The surface this binder covers is a patch of strands, loops and neighbouring helices on a bacterial thioredoxin-like fold domain-containing protein. Against it lies a helical minibinder of 68 residues.

The target sequence: MAEIDDAPLQRQMKIGRATIGLVGLDVALNRLIQENLNRETAIDELFKAVAARNYIPAGMADKYRQALAREYDRLKAGRRENDDQKTLTIRILGSGCVSCNNLQKLIIEIMARLRVAADIFQVHDLDEIGRYGVMQTPALIINGRLKSAGRLPSSSQIEEWLRQEMDK

The starting binder: SLKKKLRAQYKALKKKFGGMSEEFKKEVDKEFKEIMSISDDDEDQALLLMADLVNKMMTNEERRKAAQ

The two are predicted to dock like this:
């Protein structure tokens, strides 16, 4: 079956002092950042998308909305959350195939376990992939450094790479 | 009290997701115990970490169903 029933991926986001995994956040952010909507409308749609797939405790909607707005603003302006804090950037290079999606799922599971917040991007543009010098996909880049290409790394290896970047 | 409500919520979730593996059950029990150790003065932190735990349990159930 070319159409797989992959569970939607979680992205870690800081809300208050907690780091929370939100299902469907990456997809919603990527879509809404590219749409030609005014800011308030885009943030409302982002909150609706998150609320449809995640449990939000009663009374916490404003905290969730504020965190989503900050992340939207950062990505729309090309800035990253916590520019003065160490924030991980993860790129998965490839066509968006099953292997690419499985790799992203694995990374998100590890991030949830480690309580790590990171920006995760899939890169599908062949010219951009070529600029990384990658010969095989899927390829994993963490903080600008190529970690694997053509083979799916193990959970243990990804965890080690993430811990190494957190220690810097 | 908040912790009484969270205990009732967690009990209901474990019943709802009764098919989870023993390994995963141990993991979520440990995380719930950590939530219950949060100071009573820090209710927002407890609520947010509980929300994260709920999402983990829901995601686990979705993966179990997808694997059938």
């Amino acid at each position: 079956m070319a159409e797989i029933d992959d569970a939607p991926l979680q992205r870690q986001m800081k809300i208050g002092r907690a780091t929370i995994g939100l299902v469907g956040l990456d997809v919603a952010l990527n879509r809404l950042i590219q749409e030609n909507l005014n800011r308030e409308t885009a943030i409302d749609e982002l909150f609706k998308a998150v609320a449809a797939r995640n449990y939000i405790p009663a009374g916490m909607a404003d905290k969730y909305r504020q965190a989503l707005a900050r992340e939207y603003d950062r990505l729309k302006a090309g800035r990253r959350e916590n520019d003065d804090q160490k924030t991980l950037t993860i790129r998965i290079l490839g066509s968006g195939c099953v292997s690419c999606n499985n790799l992203q799922k694995l990374i998100i599971e590890i991030m949830a376990r480690l309580r790590v917040a990171a920006d995760i991007f899939q890169v599908h543009d062949l010219d951009e992939i070529g600029r990384y010098g990658v010969m095989q996909t899927p390829a994993l880049i963490i903080n600008g450094r190529l970690k694997s290409a053509g083979r799916l790394p193990s959970s243990s290896q990804i965890e080690e790479w993430l811990r190494q970047e957190m220690d810097k | 009290s908040l912790k009484k409500k969270l205990r009732a919520q967690y009990k209901a979730l474990k019943k709802k997701f009764g098919g989870m593996s023993e390994e995963f059950k141990k993991e979520v029990d440990k995380e719930f115990k950590e939530i219950m150790s949060i100071s009573d003065d820090d209710e927002d932190q407890a609520l947010l970490l509980m929300a994260d735990l709920v999402n983990k349990m829901m995601t686990n159930e979705e993966r179990r169903k997808a694997a059938q």

Every structure here is computed, and every outcome comes from comparing predicted interfaces, with nothing measured. Each round mutates the incumbent, the best design so far, which stays in place until a variant beats it.

## Round 1: positions 52 and 66

Is there any binding benefit from D52→H with A66→G? None: the pair is a large predicted liability. In the binder's third helix, D52 lies against the target's I20 and hydrogen-bonds to the backbone of G21, while A66 has no steady partner. The variant cannot be placed reliably. Losing the backbone bond is a plausible cause, though glycine may also weaken the helix.

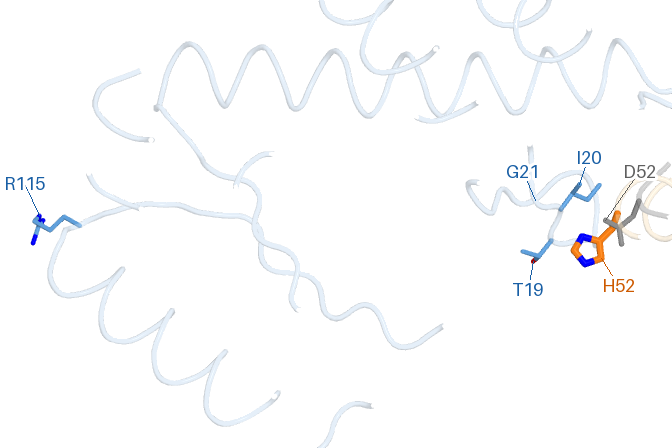
D52→H near the target's I20 and G21, with the old side chain in gray, the new one in orange and target residues in blue. In every panel, a dashed line is a polar contact in that particular model; the text goes by what most predictions agree on, which may be fewer bonds.

## Round 2: position 51

What does A51→F do to binding? It sharply reduces it, in the prediction. A51, on the third helix, nestles against the target's Y55 and P57. With phenylalanine no convincing complex emerges, which suggests that the space is too tight for a ring.

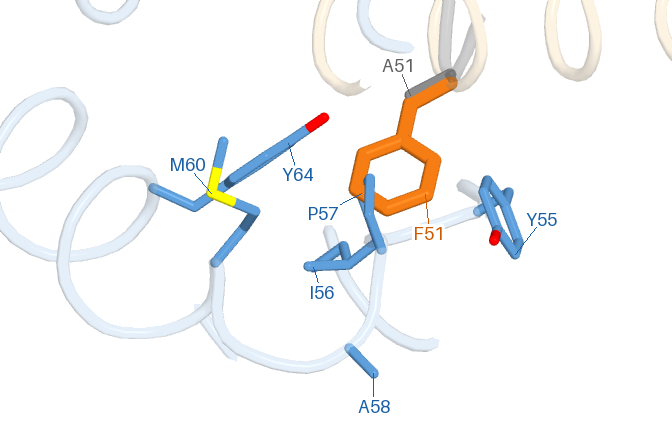
A51→F laid onto the earlier design's pose, near the target's Y55, P57 and Y64.

## Round 3: position 63

Up, down or flat after R63→H? Predicted binding goes down. Near the end of the third helix, arginine grazes the target's A7, whereas histidine grazes D5. The binder's Q45 also gains a hydrogen bond to the backbone of the target's A18. These contacts do not explain the decline.

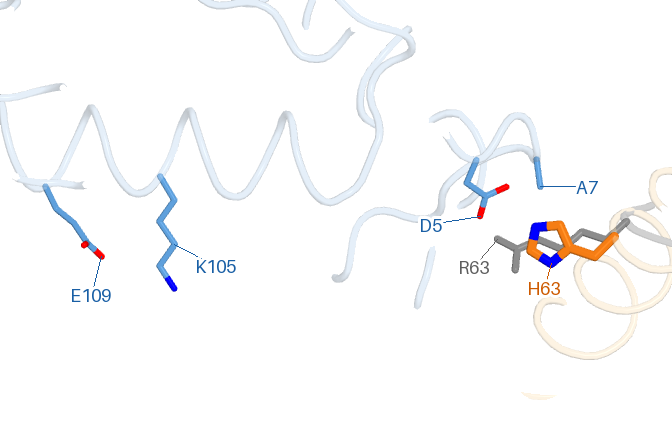
R63→H with the target's D5, A7, K105 and E109.

## Round 4: positions 62 and 66

Does E62→R with A66→G improve binding? No, the model predicts a regression. E62 only brushes the target's P8. Arginine forms a salt bridge with the target's D5 but also brings positive charge close to its R53. Repulsion may outweigh the new bridge, or the glycine, which has no steady target contact, may loosen the helix.

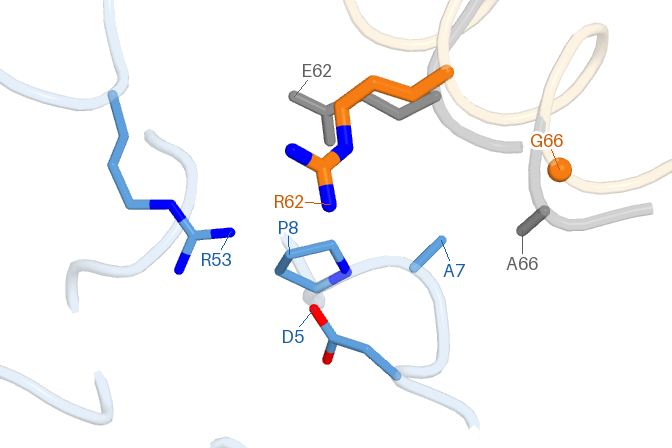
E62→R and A66→G with the target's D5, P8 and R53.

## Round 5: positions 44 and 47

Do D44→Y and L47→A bring any benefit? None, and the predicted cost is large. Early in the third helix, D44 rests against the target's M60 and K63, forming a salt bridge with the lysine, while L47 covers P57 and M60. The variant finds no dependable position. It gives up both a charge and hydrophobic bulk, and either could matter.

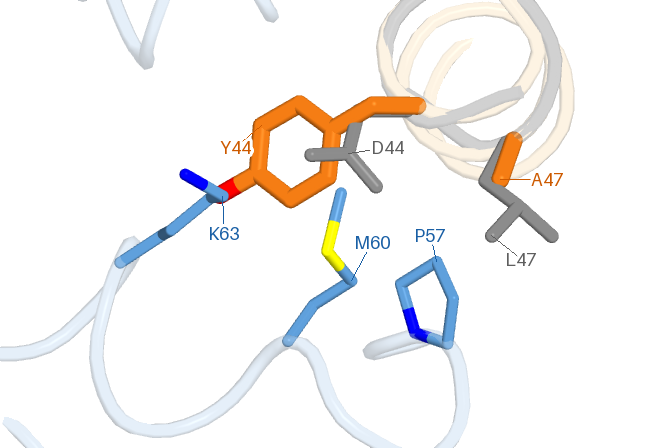
D44→Y and L47→A laid onto the earlier design's pose, beside the target's P57, M60 and K63.

## Round 6: position 44

What is the consequence of D44→N alone? Predicted binding is greatly reduced. Asparagine still touches the target's M60, but the contact with K63 disappears, salt bridge included. Because it is nearly the same shape as aspartate, the result points to the negative charge as what this position needs.

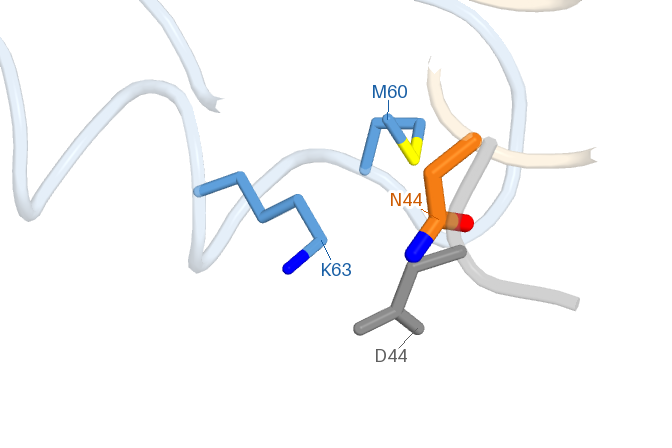
D44→N beside the target's M60 and K63.

## Round 7: position 56

Does binding rise, fall or hold after K56→E? It is predicted to fall. This third-helix lysine just reaches the target's A112, and glutamate has no steady partner. Next door, the binder's N55 stops nestling against the target's N54. The charge reversal may disturb the local fit, but the contacts offer only a thin explanation.

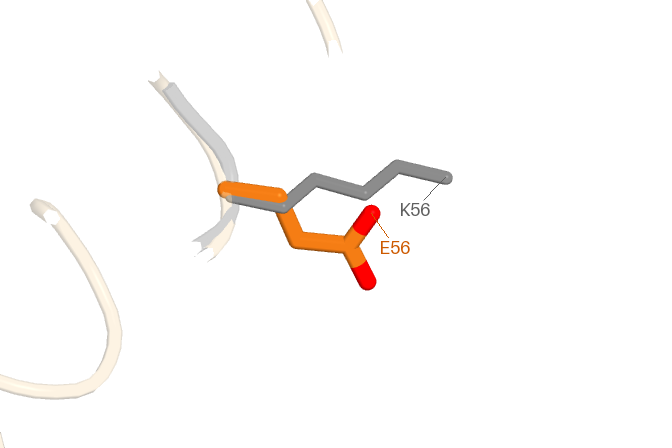
K56→E with the old binder laid onto the new pose and no target residue close enough to draw.

## Round 8: positions 49 and 51

Is L49→E with A51→G an improvement? Yes, a predicted one, and the variant becomes the incumbent. On the third helix, L49 only skims the target's A18, I20 and R115, whereas glutamate settles against A18. Glycine keeps just faint contact with the target's Y55, P57 and Y64.

Elsewhere, the binder's L48 loses the target's A18, and T59 loses its hydrogen bond to Q10. Glutamate may suit a site near R115 better than leucine does, but no salt bridge appears, and this round cannot separate the two mutations.

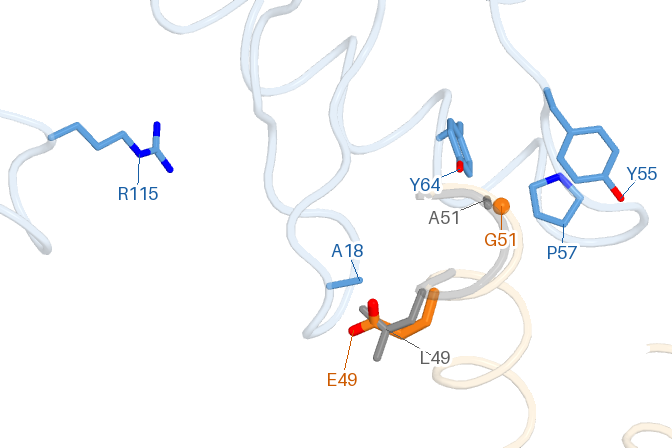
L49→E and A51→G with the target's A18, Y55, P57 and R115.

## Round 9: positions 24, 45 and 59

Is anything gained from F24→K, Q45→L and T59→V? Yes, there is a predicted benefit, and all three join the incumbent. Leucine at 45 keeps glutamine's contact with the target's R17 and adds A18, which the binder's L48 also regains. Valine at 59 leans on the target's Q10, where threonine had been touching P8.

Position 24, in the second helix, has no steady target contact before or after. Better nonpolar packing along the third helix is a reasonable reading, though no single mutation can take the credit.

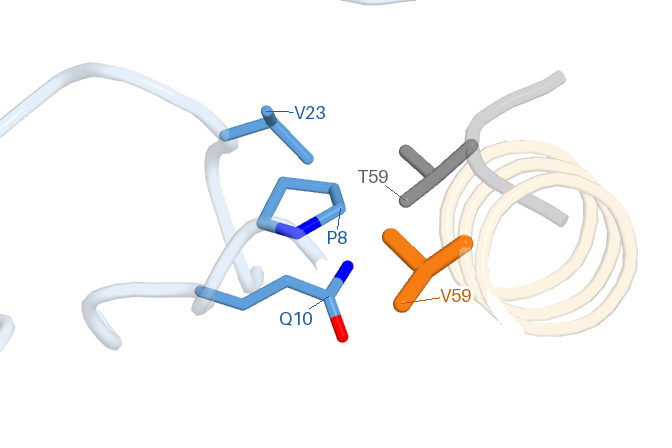
T59→V with the target's P8, Q10 and V23.

## Round 10: positions 42, 52 and 63

How do D42→Y, D52→T and R63→E affect binding? The model expects a steep reduction and cannot settle on a complex. D42, in the loop before the third helix, had formed a salt bridge with the target's R17. D52 had bonded to the G21 backbone, and R63 had lightly touched A7, P8 and L9. Removing the two aspartates is a likely cause, but their effects cannot be told apart from that of R63→E.

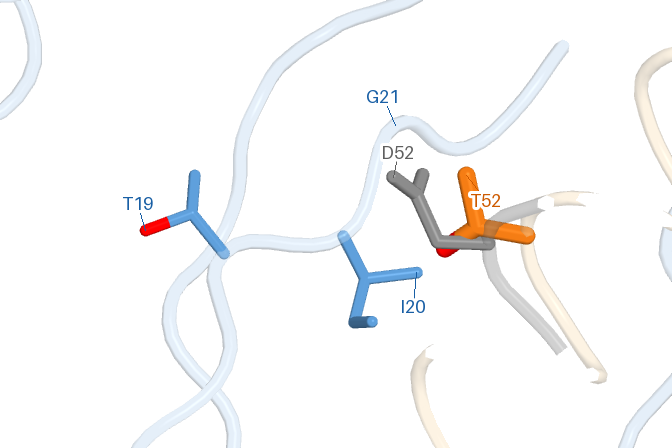
D52→T beside the target's T19, I20 and G21.

## Round 11: positions 61 and 62

Up, down or flat with E61→D and E62→A? Predicted binding is about flat, so the incumbent stays. Neither residue at 61 has a steady target partner, and alanine at 62 gives up glutamate's contact with the target's P8. That contact, late in the third helix, seems to contribute little.

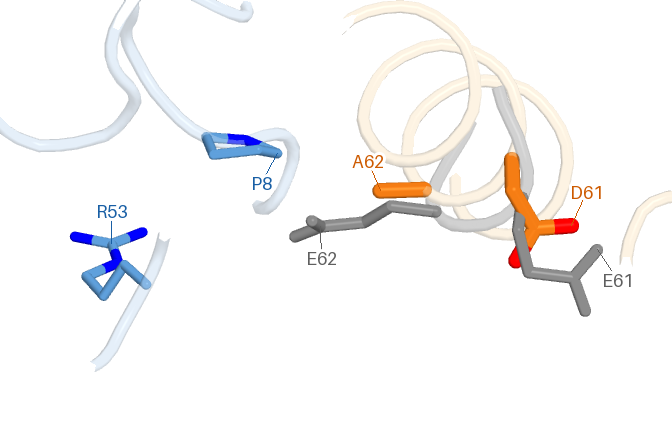
E61→D and E62→A with the target's P8 and R53.

## Round 12: positions 44, 55 and 59

Do D44→Y, N55→L and V59→F make a better binder? No, they bring a large predicted regression, with no trustworthy placement on the target. Tyrosine cannot form D44's salt bridge to K63. Leucine's side chain cannot replace N55's hydrogen bonds to the target's N54 and the backbones of G21 and Y55. Phenylalanine may crowd Q10, although round 6 suggests that losing D44 could be enough by itself.

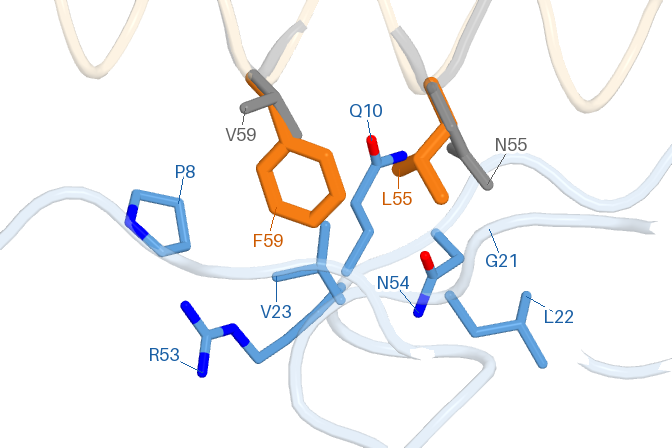
N55→L and V59→F laid onto the earlier design's pose, near the target's Q10, G21 and N54.

## Round 13: positions 42, 47 and 52

Is there any benefit in D42→A, L47→F and D52→L? None: the set is a severe predicted liability and leaves the complex uncertain. It removes the side chains that pair with the target's R17 and the G21 backbone, and puts a ring where leucine met P57 and M60. Every variant replacing D52 has fared badly, though always alongside other mutations.

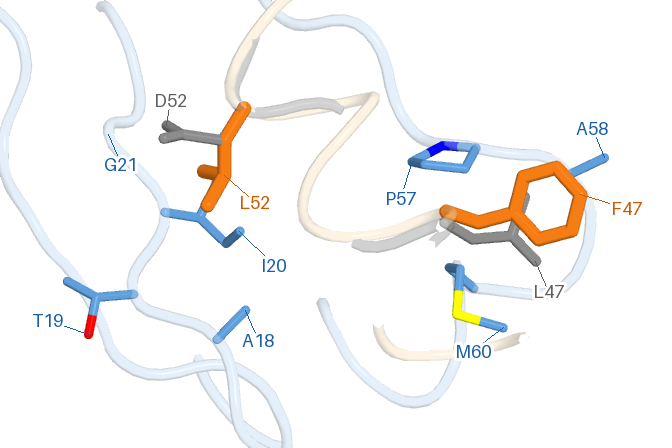
L47→F and D52→L laid onto the earlier design's pose, near the target's I20, G21, P57 and M60.

## Round 14: positions 56 and 63

What happens to binding with K56→T and R63→W? It drops heavily in the prediction. Threonine hydrogen-bonds to the target's Q10, which lysine only brushed, and tryptophan lies against I4, A7 and P8, where arginine's contacts were faint. The binder's N55 and V59 also gain packing against the target's Y55 and V23, respectively. The added contacts leave the loss unexplained, a reminder that touching more of a target need not help.

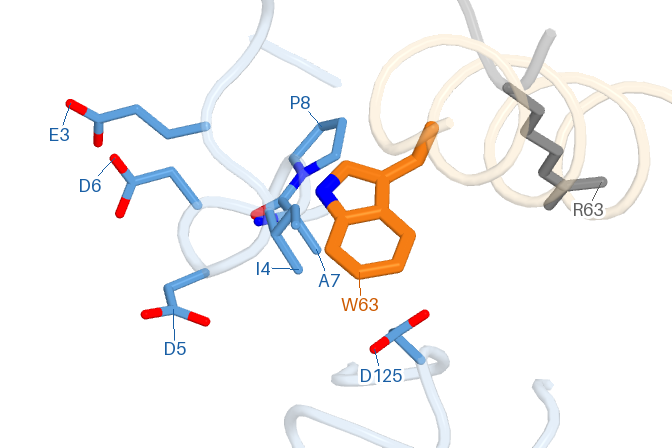
R63→W with the target's I4, A7 and P8.

## Round 15: position 51

Which way does binding move after G51→A? Up, by the model's estimate, and this is the new incumbent. Alanine turns glycine's faint touch on the target's Y55 and P57 into real packing. The binder's L48 also gains the target's I20, while N55 loses its hydrogen bond to N54.

A methyl group seems to fill a space that glycine leaves open and phenylalanine overfills, and alanine also favors a helix. In hindsight, L49→E probably drove the gain in round 8.

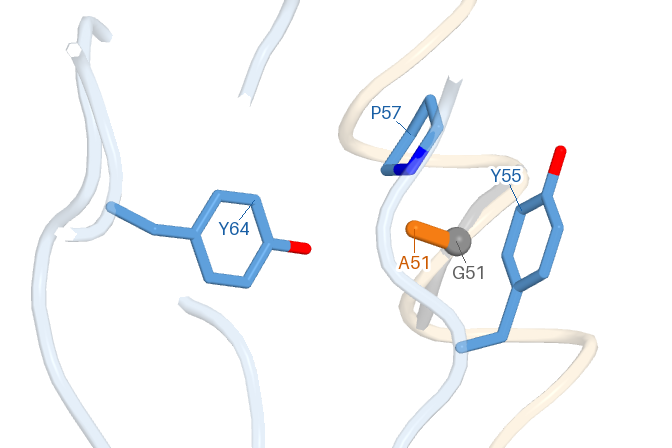
G51→A with the old binder laid onto the new pose, beside the target's Y55, P57 and Y64.

## Round 16: position 30

Does K30→A improve binding? No, it is predicted to be neither better nor worse, and the incumbent keeps its lysine. K30 reaches from the second helix to the target's V98, a contact that alanine loses at no apparent cost.

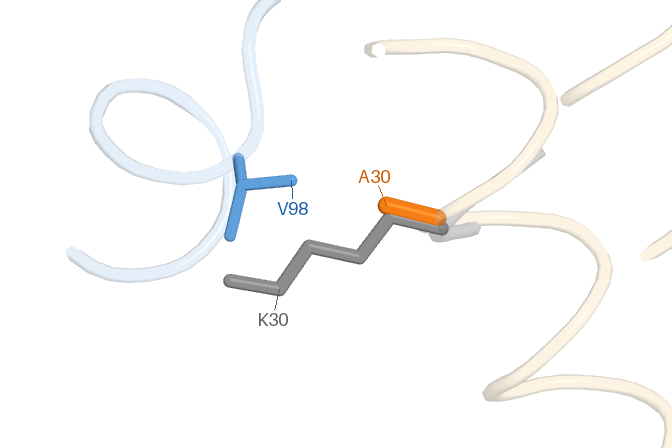
K30→A beside the target's V98.

## What the target wants

The best design is the one from round 15. It carries F24→K, Q45→L, L49→E and T59→V, and its predicted binding is far better than the starting binder's.

Its sequence: SLKKKLRAQYKALKKKFGGMSEEKKKEVDKEFKEIMSISDDDEDLALLEMADLVNKMMVNEERRKAAQ

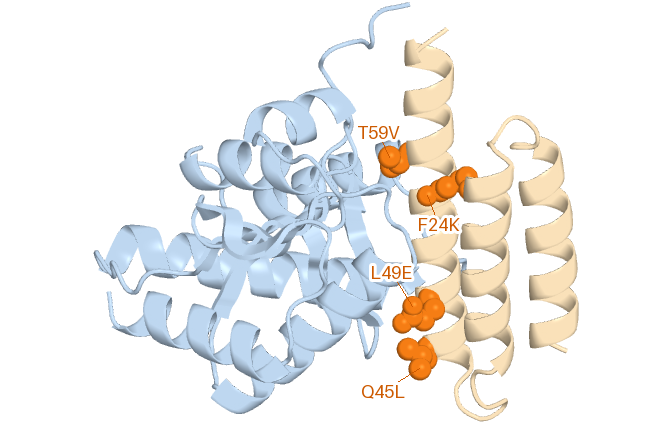
The final complex, with the target in pale blue, the binder in pale orange and side chains that differ from the start as orange spheres.

In this confidently modelled complex, the third helix carries most of the interface. From the first helix, Q9 hydrogen-bonds to the target's Y55. From the second, K24 bonds to the backbone of the target's S95, and E31 to its N101, which K56 also reaches.

The predictions favor a close-fitting nonpolar face. Leucines at binder positions 45, 47 and 48 cover the target's I15, A18, I20, M60 and Y64, with V54 against Y55 and V59 against Q10. At 51, alanine does better than either glycine or phenylalanine.

Around that face, the predictions favor specific polar partners, most clearly a negative charge at 44 for the target's K63. They also support keeping D42 for R17, and D52 and N55 for the backbone around G21, though these were only changed in combinations. Glutamate appears preferable to leucine at 49.

Positions 30, 61 and 62 tolerate the smaller side chains tried. On this evidence, avoid neutralizing D44, putting a ring at 51 or replacing K56 and R63, and be wary of positive charge near the target's R53.